Edits to a nanobody designed against a Marinicauda response regulator

The target is a response regulator from Marinicauda.

Target sequence: MPRSRPTVLVVEDDAIIALDMKSMLEQCGCVVMGPASSIERALTLLESETPDAGVLDINLREERIWPVARALHERGTPFVLASGYSRVEVDPAFQSAPLLSKPVLISDIRRGLARIGILKDGG

Starting nanobody, numbered sequentially along the chain: EVQLVESGGGLVQPGGSLRLSCVGSGRISPPVFMGWYRQAPGQEPEFLARIKWDGKTDYADSVKGRFTISRDLAKSTVYLQMDYLKPEDTAVYYCNALFPGMWEAAWGQGTQVTVSS

A model of the two together, with the target as the first chain:
Amino acid sequence: MPRSRPTVLVVEDDAIIALDMKSMLEQCGCVVMGPASSIERALTLLESETPDAGVLDINLREERIWPVARALHERGTPFVLASGYSRVEVDPAFQSAPLLSKPVLISDIRRGLARIGILKDGG
Amino acid sequence: EVQLVESGGGLVQPGGSLRLSCVGSGRISPPVFMGWYRQAPGQEPEFLARIKWDGKTDYADSVKGRFTISRDLAKSTVYLQMDYLKPEDTAVYYCNALFPGMWEAAWGQGTQVTVSS
């Protein structure tokens, strides 16, 4: 039977990683907003609609994700963070958000989204 | 610590109605969202409905028009009104909620709904 699918904003500047994220999220039953390759693009997308959740890469070329994280937070939209660095500084406001280590596997996505209540784990 | 408890499940004939309740306890502010899911034996869990902080609702296509989510914030309660029930609606029904400042959703223990002649 068809199901209502959560909409998830993906922000990731690497095009190959972004497509991989999109594919994994679609396999989890989500609809992807974006992927957005920059803060500016992500904020522009948020002007039109609000997603149910976000998957946010912390480091975007020369920038950090925090303006997008704040925009989601102000809207009450939960998110998971992703990082490829072994040590990463997370804005104190968001230190409790799930943090996924790259390379991100579909099981990491599923677990992160289940933790924030967007998906239910089968058991 | 927030705990969610579902109630209102039971046995009902096809075409019947049930109203599920999910009551939150503990020291809690209004949730970011509350939602309902179900799982039948041997099947993957299925999203049914969600009501967000701003009162907007989302429904799975499989239940749209038959199920209605609502809430009573003063009682920390979310409801699922289920009409025109079919045998394929037989499952354990779970509620969840995500609260501001928390990054881990609370889940209920589930309540059984059985639709059978």

All structures and effects on binding described here are computed, not measured.

Candidate 1 applies Ser29→Gly + Pro100→Glu + Met102→Thr to the starting binder, the initial reference, in which none of these residues contacts the target steadily. Predicted affinity is essentially unchanged, and the edits are not kept. In the binder's CDR3, Glu100 hydrogen-bonds to target His73 and the Gly101 backbone to target Ser96, while Trp103 leaves target Pro98. Added contacts thus need not yield a net gain.

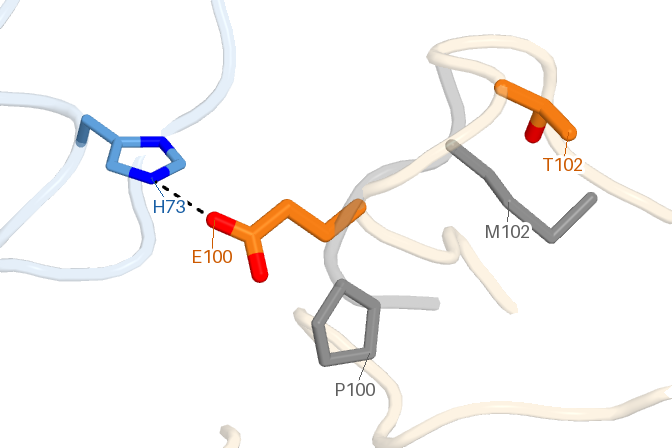
Pro100→Glu + Met102→Thr near target His73, with old side chains gray, new ones orange and target residues blue. Only one of the repeated predictions is pictured each time, with dashes for its possible hydrogen bonds; some don't hold up in repeat predictions, and the text doesn't count them.

Candidate 2 carries Asp58→Lys in CDR2, where the aspartate lies close to the likewise negative target Asp52. Predicted affinity increases, making this the reference. Lys58 packs against target Asp52 and forms a salt bridge with it, so the gain probably comes from turning repulsion into attraction.

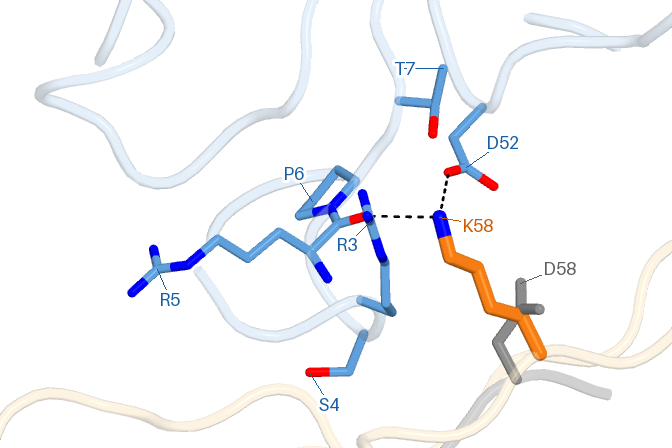
Asp58→Lys with target Asp52 and Arg3 through Thr7.

Candidate 3 combines Trp53→Gly + Phe99→Tyr + Gly101→Ala, at positions with no lasting target contact. Predicted affinity stays level, and the reference stands. Ala101 only grazes target Ser96 and the other new residues find no partner, consistent with the neutral result.

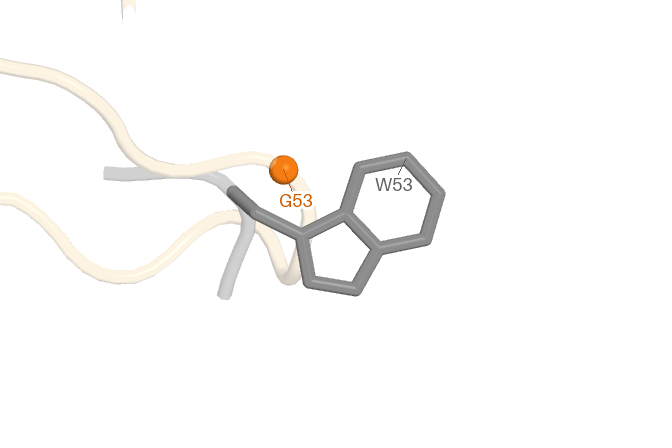
Trp53→Gly, with no target residue close enough to show.

Candidate 4 introduces Ser29→Gly + Met34→Ser + Pro100→Glu, replacing CDR1 and CDR3 residues that lack stable contacts with the target. Predicted affinity increases, and all three edits are carried forward. The new residues do not engage the target either, but binder Tyr37 gains target Leu119, and binder Trp103 trades target Pro78 for His73 and Phe94. An indirect effect on loop position is plausible, although no single edit can be credited.

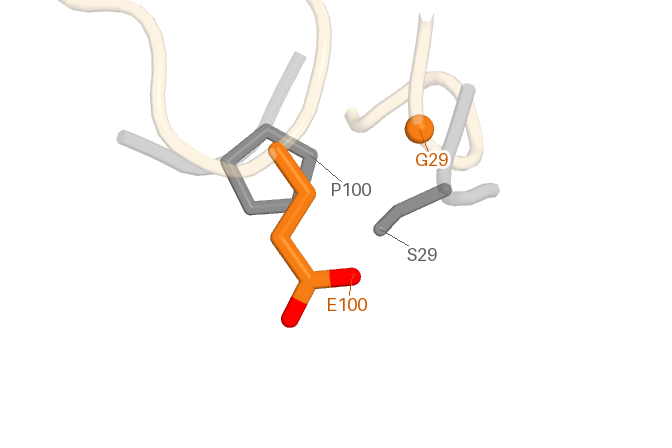
Ser29→Gly + Pro100→Glu, with no target residue in range.

Candidate 5 makes Arg50→Gly + Ala105→Gly. In the reference, Arg50 of CDR2 forms a salt bridge with target Asp52, and Ala105 of CDR3 shares a backbone hydrogen bond with target Arg115. Predicted affinity decreases, so the edits are dropped. Both interactions vanish and the binder docks differently, with Gly50 brushing target Pro103. Either lost interaction may have helped set the orientation.

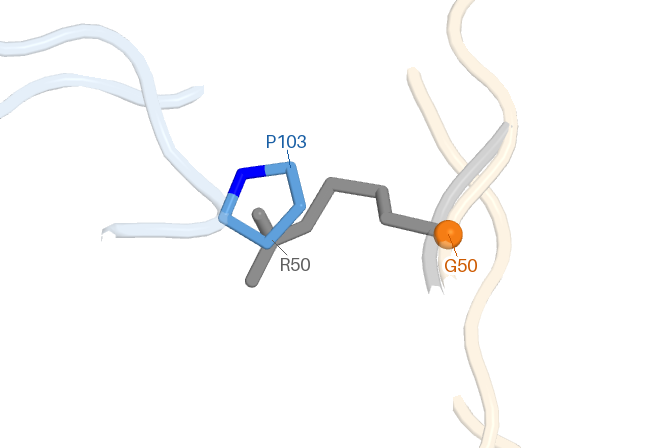
Arg50→Gly near target Pro103, with the old binder laid onto the new pose.

In candidate 6, Asp54→Gly + Met102→Thr replaces two residues without steady target partners. The result is a decrease in predicted affinity, and the reference is retained. Thr102 only skims target Ser96 and Arg115. Elsewhere, packing shifts, binder Glu104 loses its salt bridge to target Arg115, and binder Trp53 loses its hydrogen bond to the target Arg75 backbone. These indirect polar losses may explain the result.

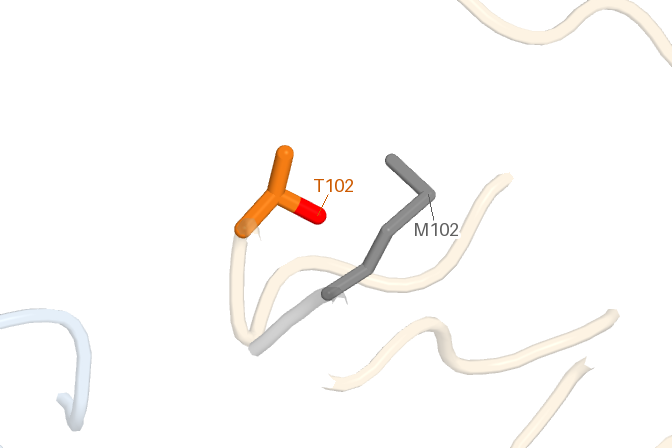
Met102→Thr, with no target residue near enough to draw.

Candidate 7 has the single edit Trp103→Ala, at a CDR3 residue that lies against target His73, Phe79, Phe94, Ser96 and Ala97. Predicted affinity decreases, and tryptophan stays. Alanine reaches only target Ser96, which suggests that a methyl group is too small for this partly aromatic patch.

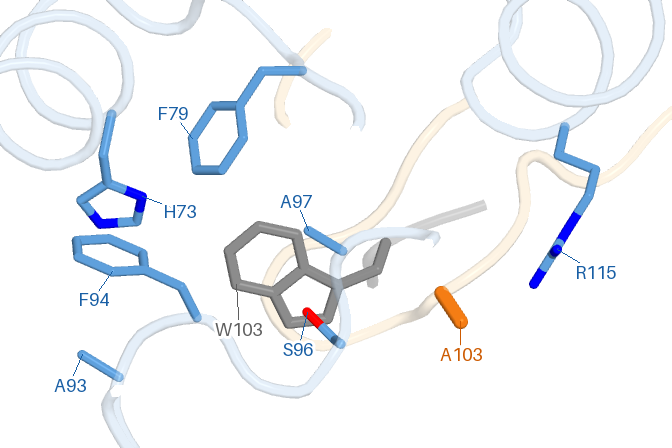
Trp103→Ala among target His73, Phe79, Phe94, Ser96 and Ala97.

Candidate 8 carries Trp53→Gly + Leu98→Asn + Phe99→Pro. Trp53 hydrogen-bonds to the target Arg75 backbone, Leu98 rests on target Pro78, and Phe99 has no regular partner. Predicted affinity decreases sharply, and the candidate is set aside. No reliable binding arrangement emerges. A polar asparagine may suit target Pro78 poorly, and proline may distort CDR3, but the effects cannot be separated.

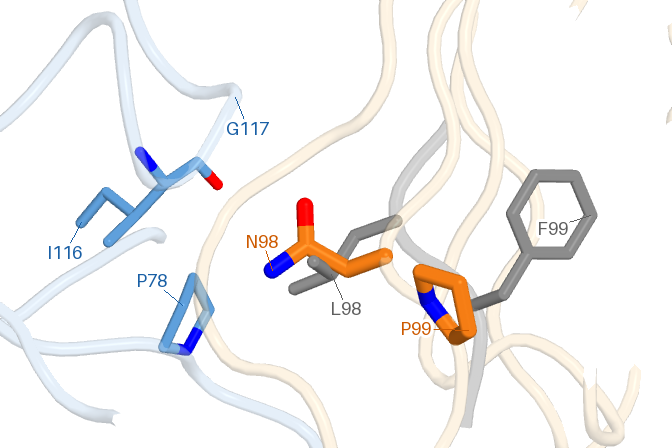
Leu98→Asn + Phe99→Pro with target Pro78, Ile116 and Gly117.

Candidate 9 pairs Lys52→Thr + Gly101→Ala. Lys52 lightly touches target Thr50, Arg75 and Thr77, while Gly101 makes no steady contact. Predicted affinity decreases, leaving the reference in place. Thr52 has no stable partner and Ala101 just reaches target Ser96. Binder Glu100 takes over target His73 from binder Trp103, and binder Trp53 loses its bond to target Arg75. These mixed changes give no clear explanation.

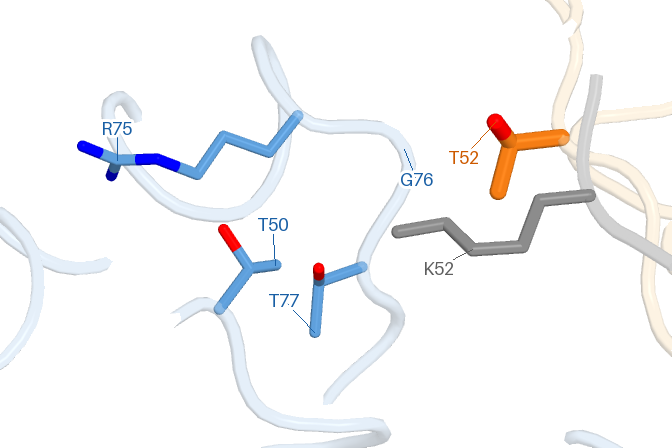
Lys52→Thr beside target Thr50, Arg75, Gly76 and Thr77.

Candidate 10 combines Val32→Ile + Lys52→Thr + Gly101→Ala + Met102→Thr. Val32 in CDR1 sits against target Gly76, Lys52 has the light contacts just described, and the other two have no steady ones. Predicted affinity increases, and this becomes the reference. Ile32 keeps target Gly76, while the Ala101 and Thr102 backbones hydrogen-bond to target Ser96 and Arg115, respectively. Binder Glu100 also bonds to target His73, and binder Leu98 reaches target Ile116. Three of these edits appeared in unfavorable candidates 6 and 9, so the better seating of CDR3 may depend on their combination or on Ile32.

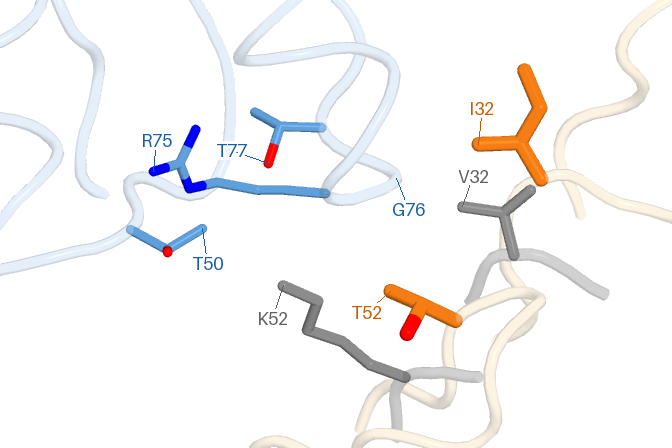
Lys52→Thr + Val32→Ile beside target Thr50 and Arg75 through Thr77.

Candidate 11 makes Phe33→Ile + Arg50→Leu + Ala101→Asn. Phe33 covers target Pro78, Gly117 and Ile118, Arg50 pairs with target Asp52, and the Ala101 backbone bonds to target Ser96. A large decrease in predicted affinity follows, and none of the edits is kept. The binder cannot be placed with confidence. Removing an aromatic contact together with a salt bridge is a likely cause, though Asn101 may contribute.

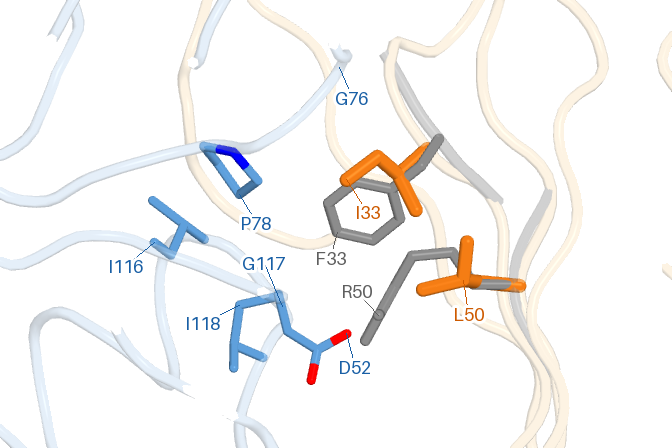
Phe33→Ile + Arg50→Leu laid onto the earlier pose, near target Asp52, Pro78, Gly117 and Ile118.

Candidate 12 introduces Pro31→Thr + Thr52→Val + Lys56→Ser. Of the old residues, only Thr52 meets the target, faintly, at Arg75 and Gly76. Predicted affinity increases, and the edits enter the reference. Val52 has the same faint contacts, the others remain unengaged, and binder Lys58 loses its packing on target Asp52 while keeping the salt bridge. The contacts do not explain the gain.

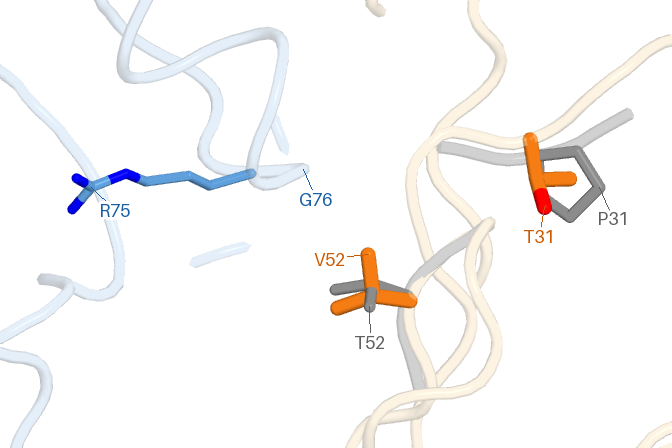
Thr52→Val + Pro31→Thr with target Arg75 and Gly76.

Candidate 13 carries Trp53→Lys + Trp103→Leu. Trp53 now only skirts target His73 through Gly76, whereas Trp103 packs against target Pro78, Phe79, Ser96 and Ala97 and makes a backbone hydrogen bond to target Arg115. Predicted affinity decreases steeply, and the reference holds. Lys53 finds no partner, Leu103 retains only target Ser96 and Ala97, and binder Ala101 and Thr102 lose their backbone bonds. As in candidate 7, position 103 appears to need a broad ring.

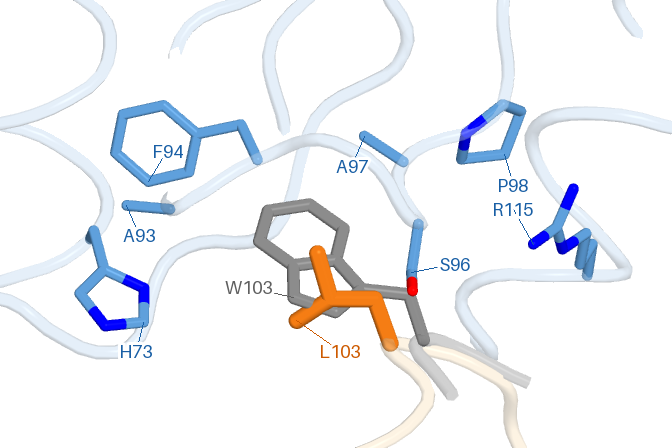
Trp103→Leu with target His73, Phe94, Ser96, Ala97 and Arg115.

In candidate 14, Arg50→Gly + Val52→Leu + Thr102→Asp alters residues that respectively pair with target Asp52, graze target Arg75 and Gly76, and bond through the backbone to target Arg115. Predicted affinity decreases greatly, and the edits are discarded. The modelled complex is too uncertain to assign contacts. Loss of the Arg50 salt bridge, shared with candidates 5 and 11, is a plausible cause but is not isolated here.

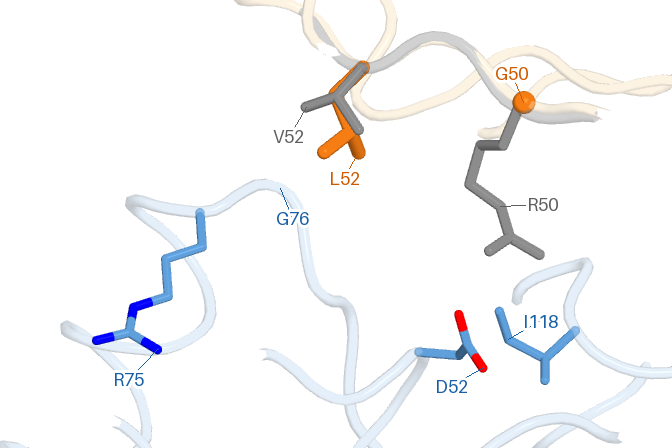
Val52→Leu + Arg50→Gly laid onto the earlier pose, near target Asp52, Arg75, Gly76 and Ile118.

Candidate 15 makes Trp53→Gly + Asp54→Gly in CDR2. Trp53 lies loosely along target His73 through Gly76, and Asp54 has no steady contact. Predicted affinity increases, giving a new reference. Neither glycine engages the target, but binder Val52 now packs against target Gly76, while binder Tyr37 and Pro45 lose contacts with target Ile118 and Gly122, respectively. A less bulky, more flexible loop may let the valine settle closer. Each edit appeared earlier in sets that brought no gain, so context probably matters.

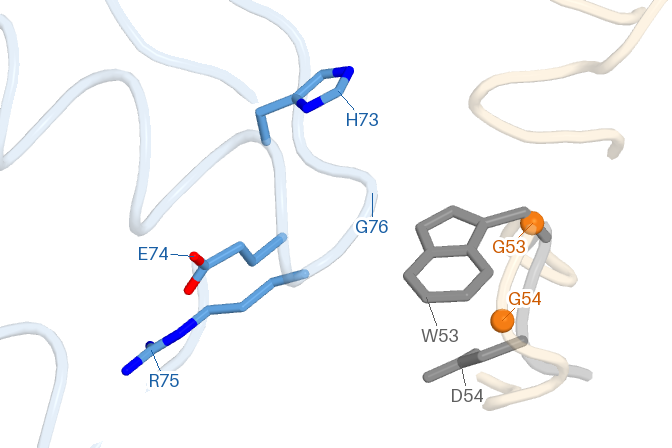
Trp53→Gly + Asp54→Gly alongside target His73 through Gly76.

Candidate 16 combines Thr31→Ile + Glu100→Pro + Ala101→Gly + Thr102→Arg. Thr31 has no stable partner, Glu100 hydrogen-bonds to target His73, and the Ala101 and Thr102 backbones bond to target Ser96 and Arg115. The decrease in predicted affinity is large, and the reference is unchanged. These hydrogen bonds all disappear, leaving Gly101 and Arg102 in marginal contact with target Ser96, and binder Trp103 slips off target His73. The edits probably reshape CDR3, at a cost that contacts regained elsewhere do not offset.

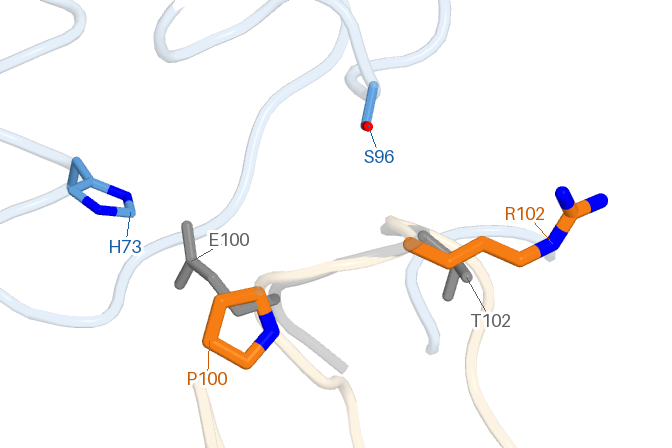
Thr102→Arg + Glu100→Pro with target His73 and Ser96.

Candidate 17 carries Phe33→Gly + Leu98→Phe + Thr102→Pro + Glu104→Asp. Phe33 and Leu98 together cover target Pro78 and Ile116 through Ile118, while Thr102 bonds to target Arg115 and Glu104 leans on it. Predicted affinity decreases sharply, and the set is not adopted. No dependable pose is found. Removing one ring and adding another may spoil the hydrophobic fit, and proline may disturb the CDR3 backbone.

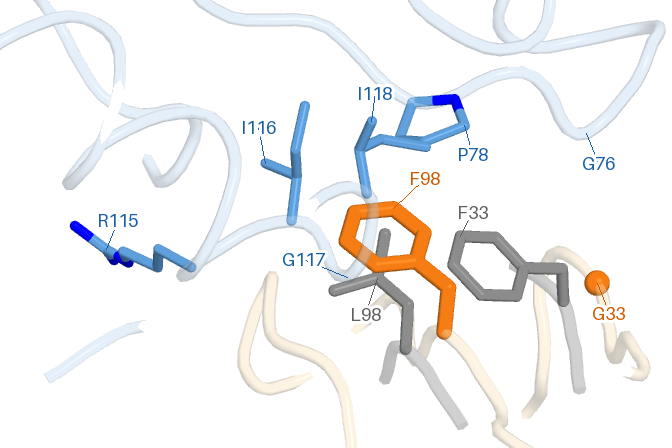
Leu98→Phe + Phe33→Gly with target Gly76, Pro78 and Arg115 through Ile118.

Candidate 18 changes only Arg50→Tyr, at a salt-bridge partner of target Asp52. Predicted affinity decreases by a wide margin, so arginine remains. Tyr50 makes no steady contact, binder Phe33 loses target Gly117 and Ile118, and binder Gln43 loses its hydrogen bond to target Arg3. The charge pair therefore seems to support neighboring contacts as well, a role that a large neutral side chain does not fill.

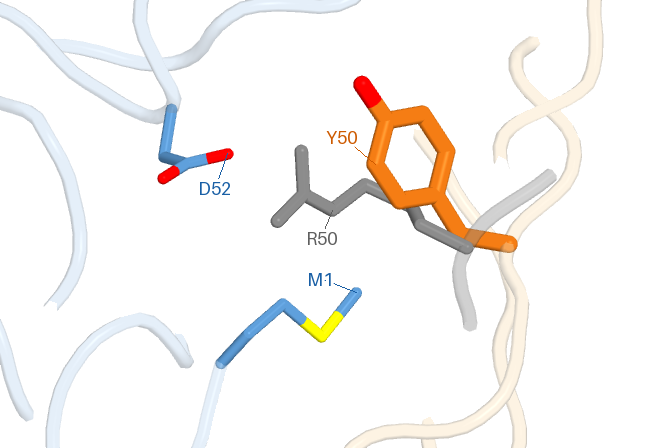
Arg50→Tyr with target Met1 and Asp52.

Candidate 19 has Thr102→Pro alone, where the threonine backbone hydrogen-bonds to target Arg115. Predicted affinity decreases greatly, and the edit is dropped. Pro102 merely brushes target Ser96, binder Ala101 loses its bond to that serine, and binder Glu100 and Trp103 stop packing on target His73. Proline lacks an amide hydrogen and restricts the backbone, which probably both breaks the local bond and displaces its neighbors.

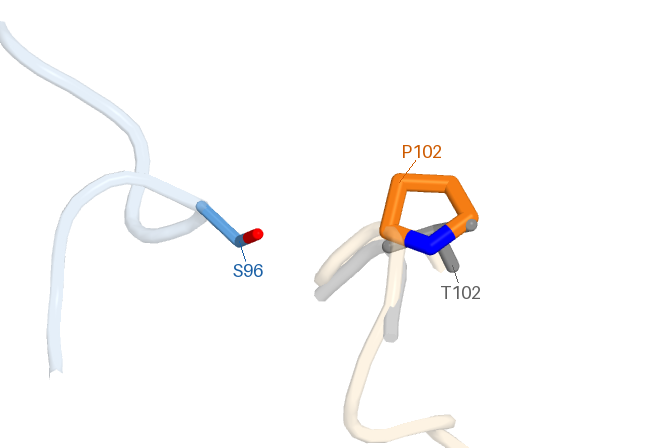
Thr102→Pro near target Ser96.

The best design overall is candidate 15, which accumulates the edits of candidates 2, 4, 10, 12 and 15. Its predicted affinity is far above that of the starting nanobody, and its interface is modelled with confidence.

Final sequence: EVQLVESGGGLVQPGGSLRLSCVGSGRIGPTIFSGWYRQAPGQEPEFLARIVGGGSTKYADSVKGRFTISRDLAKSTVYLQMDYLKPEDTAVYYCNALFEATWEAAWGQGTQVTVSS

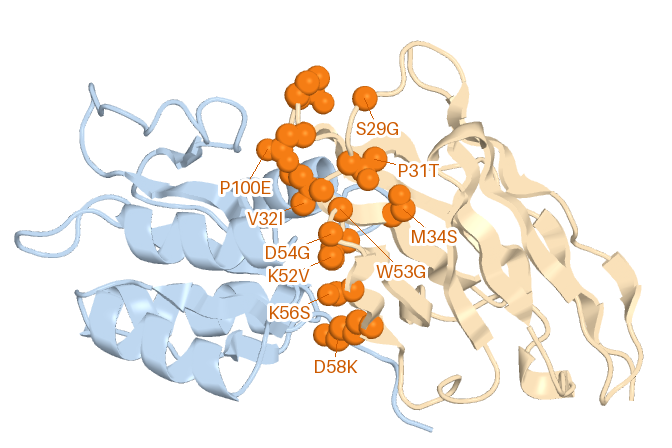
The final complex, with the target pale blue, the binder pale orange and side chains that differ from the start as orange spheres.

The predictions favor a binder that meets target Asp52 with positive charge, here Arg50 and Lys58, and lays a large aromatic residue, Trp103, across target His73, Pro78, Phe79, Phe94, Ser96 and Ala97. They also favor a CDR3 shape that lets Glu100 reach target His73, the Ala101 backbone bond to target Ser96, and the backbones of Thr102, Trp103 and Ala105 bond to target Arg115. Hydrophobic binder residues Phe33 and Leu98 appear suited to target Pro78 and Ile116 through Ile118, as do Ile32 and Val52 to target Gly76, with glycines at binder positions 53 and 54, although this evidence comes only from combined edits. Unedited framework residues complete the interface at target Arg3 and Lys120. In the binder, the predictions disfavor negative charge at position 58, neutral residues at 50, smaller aliphatic side chains at 103 and proline at 102.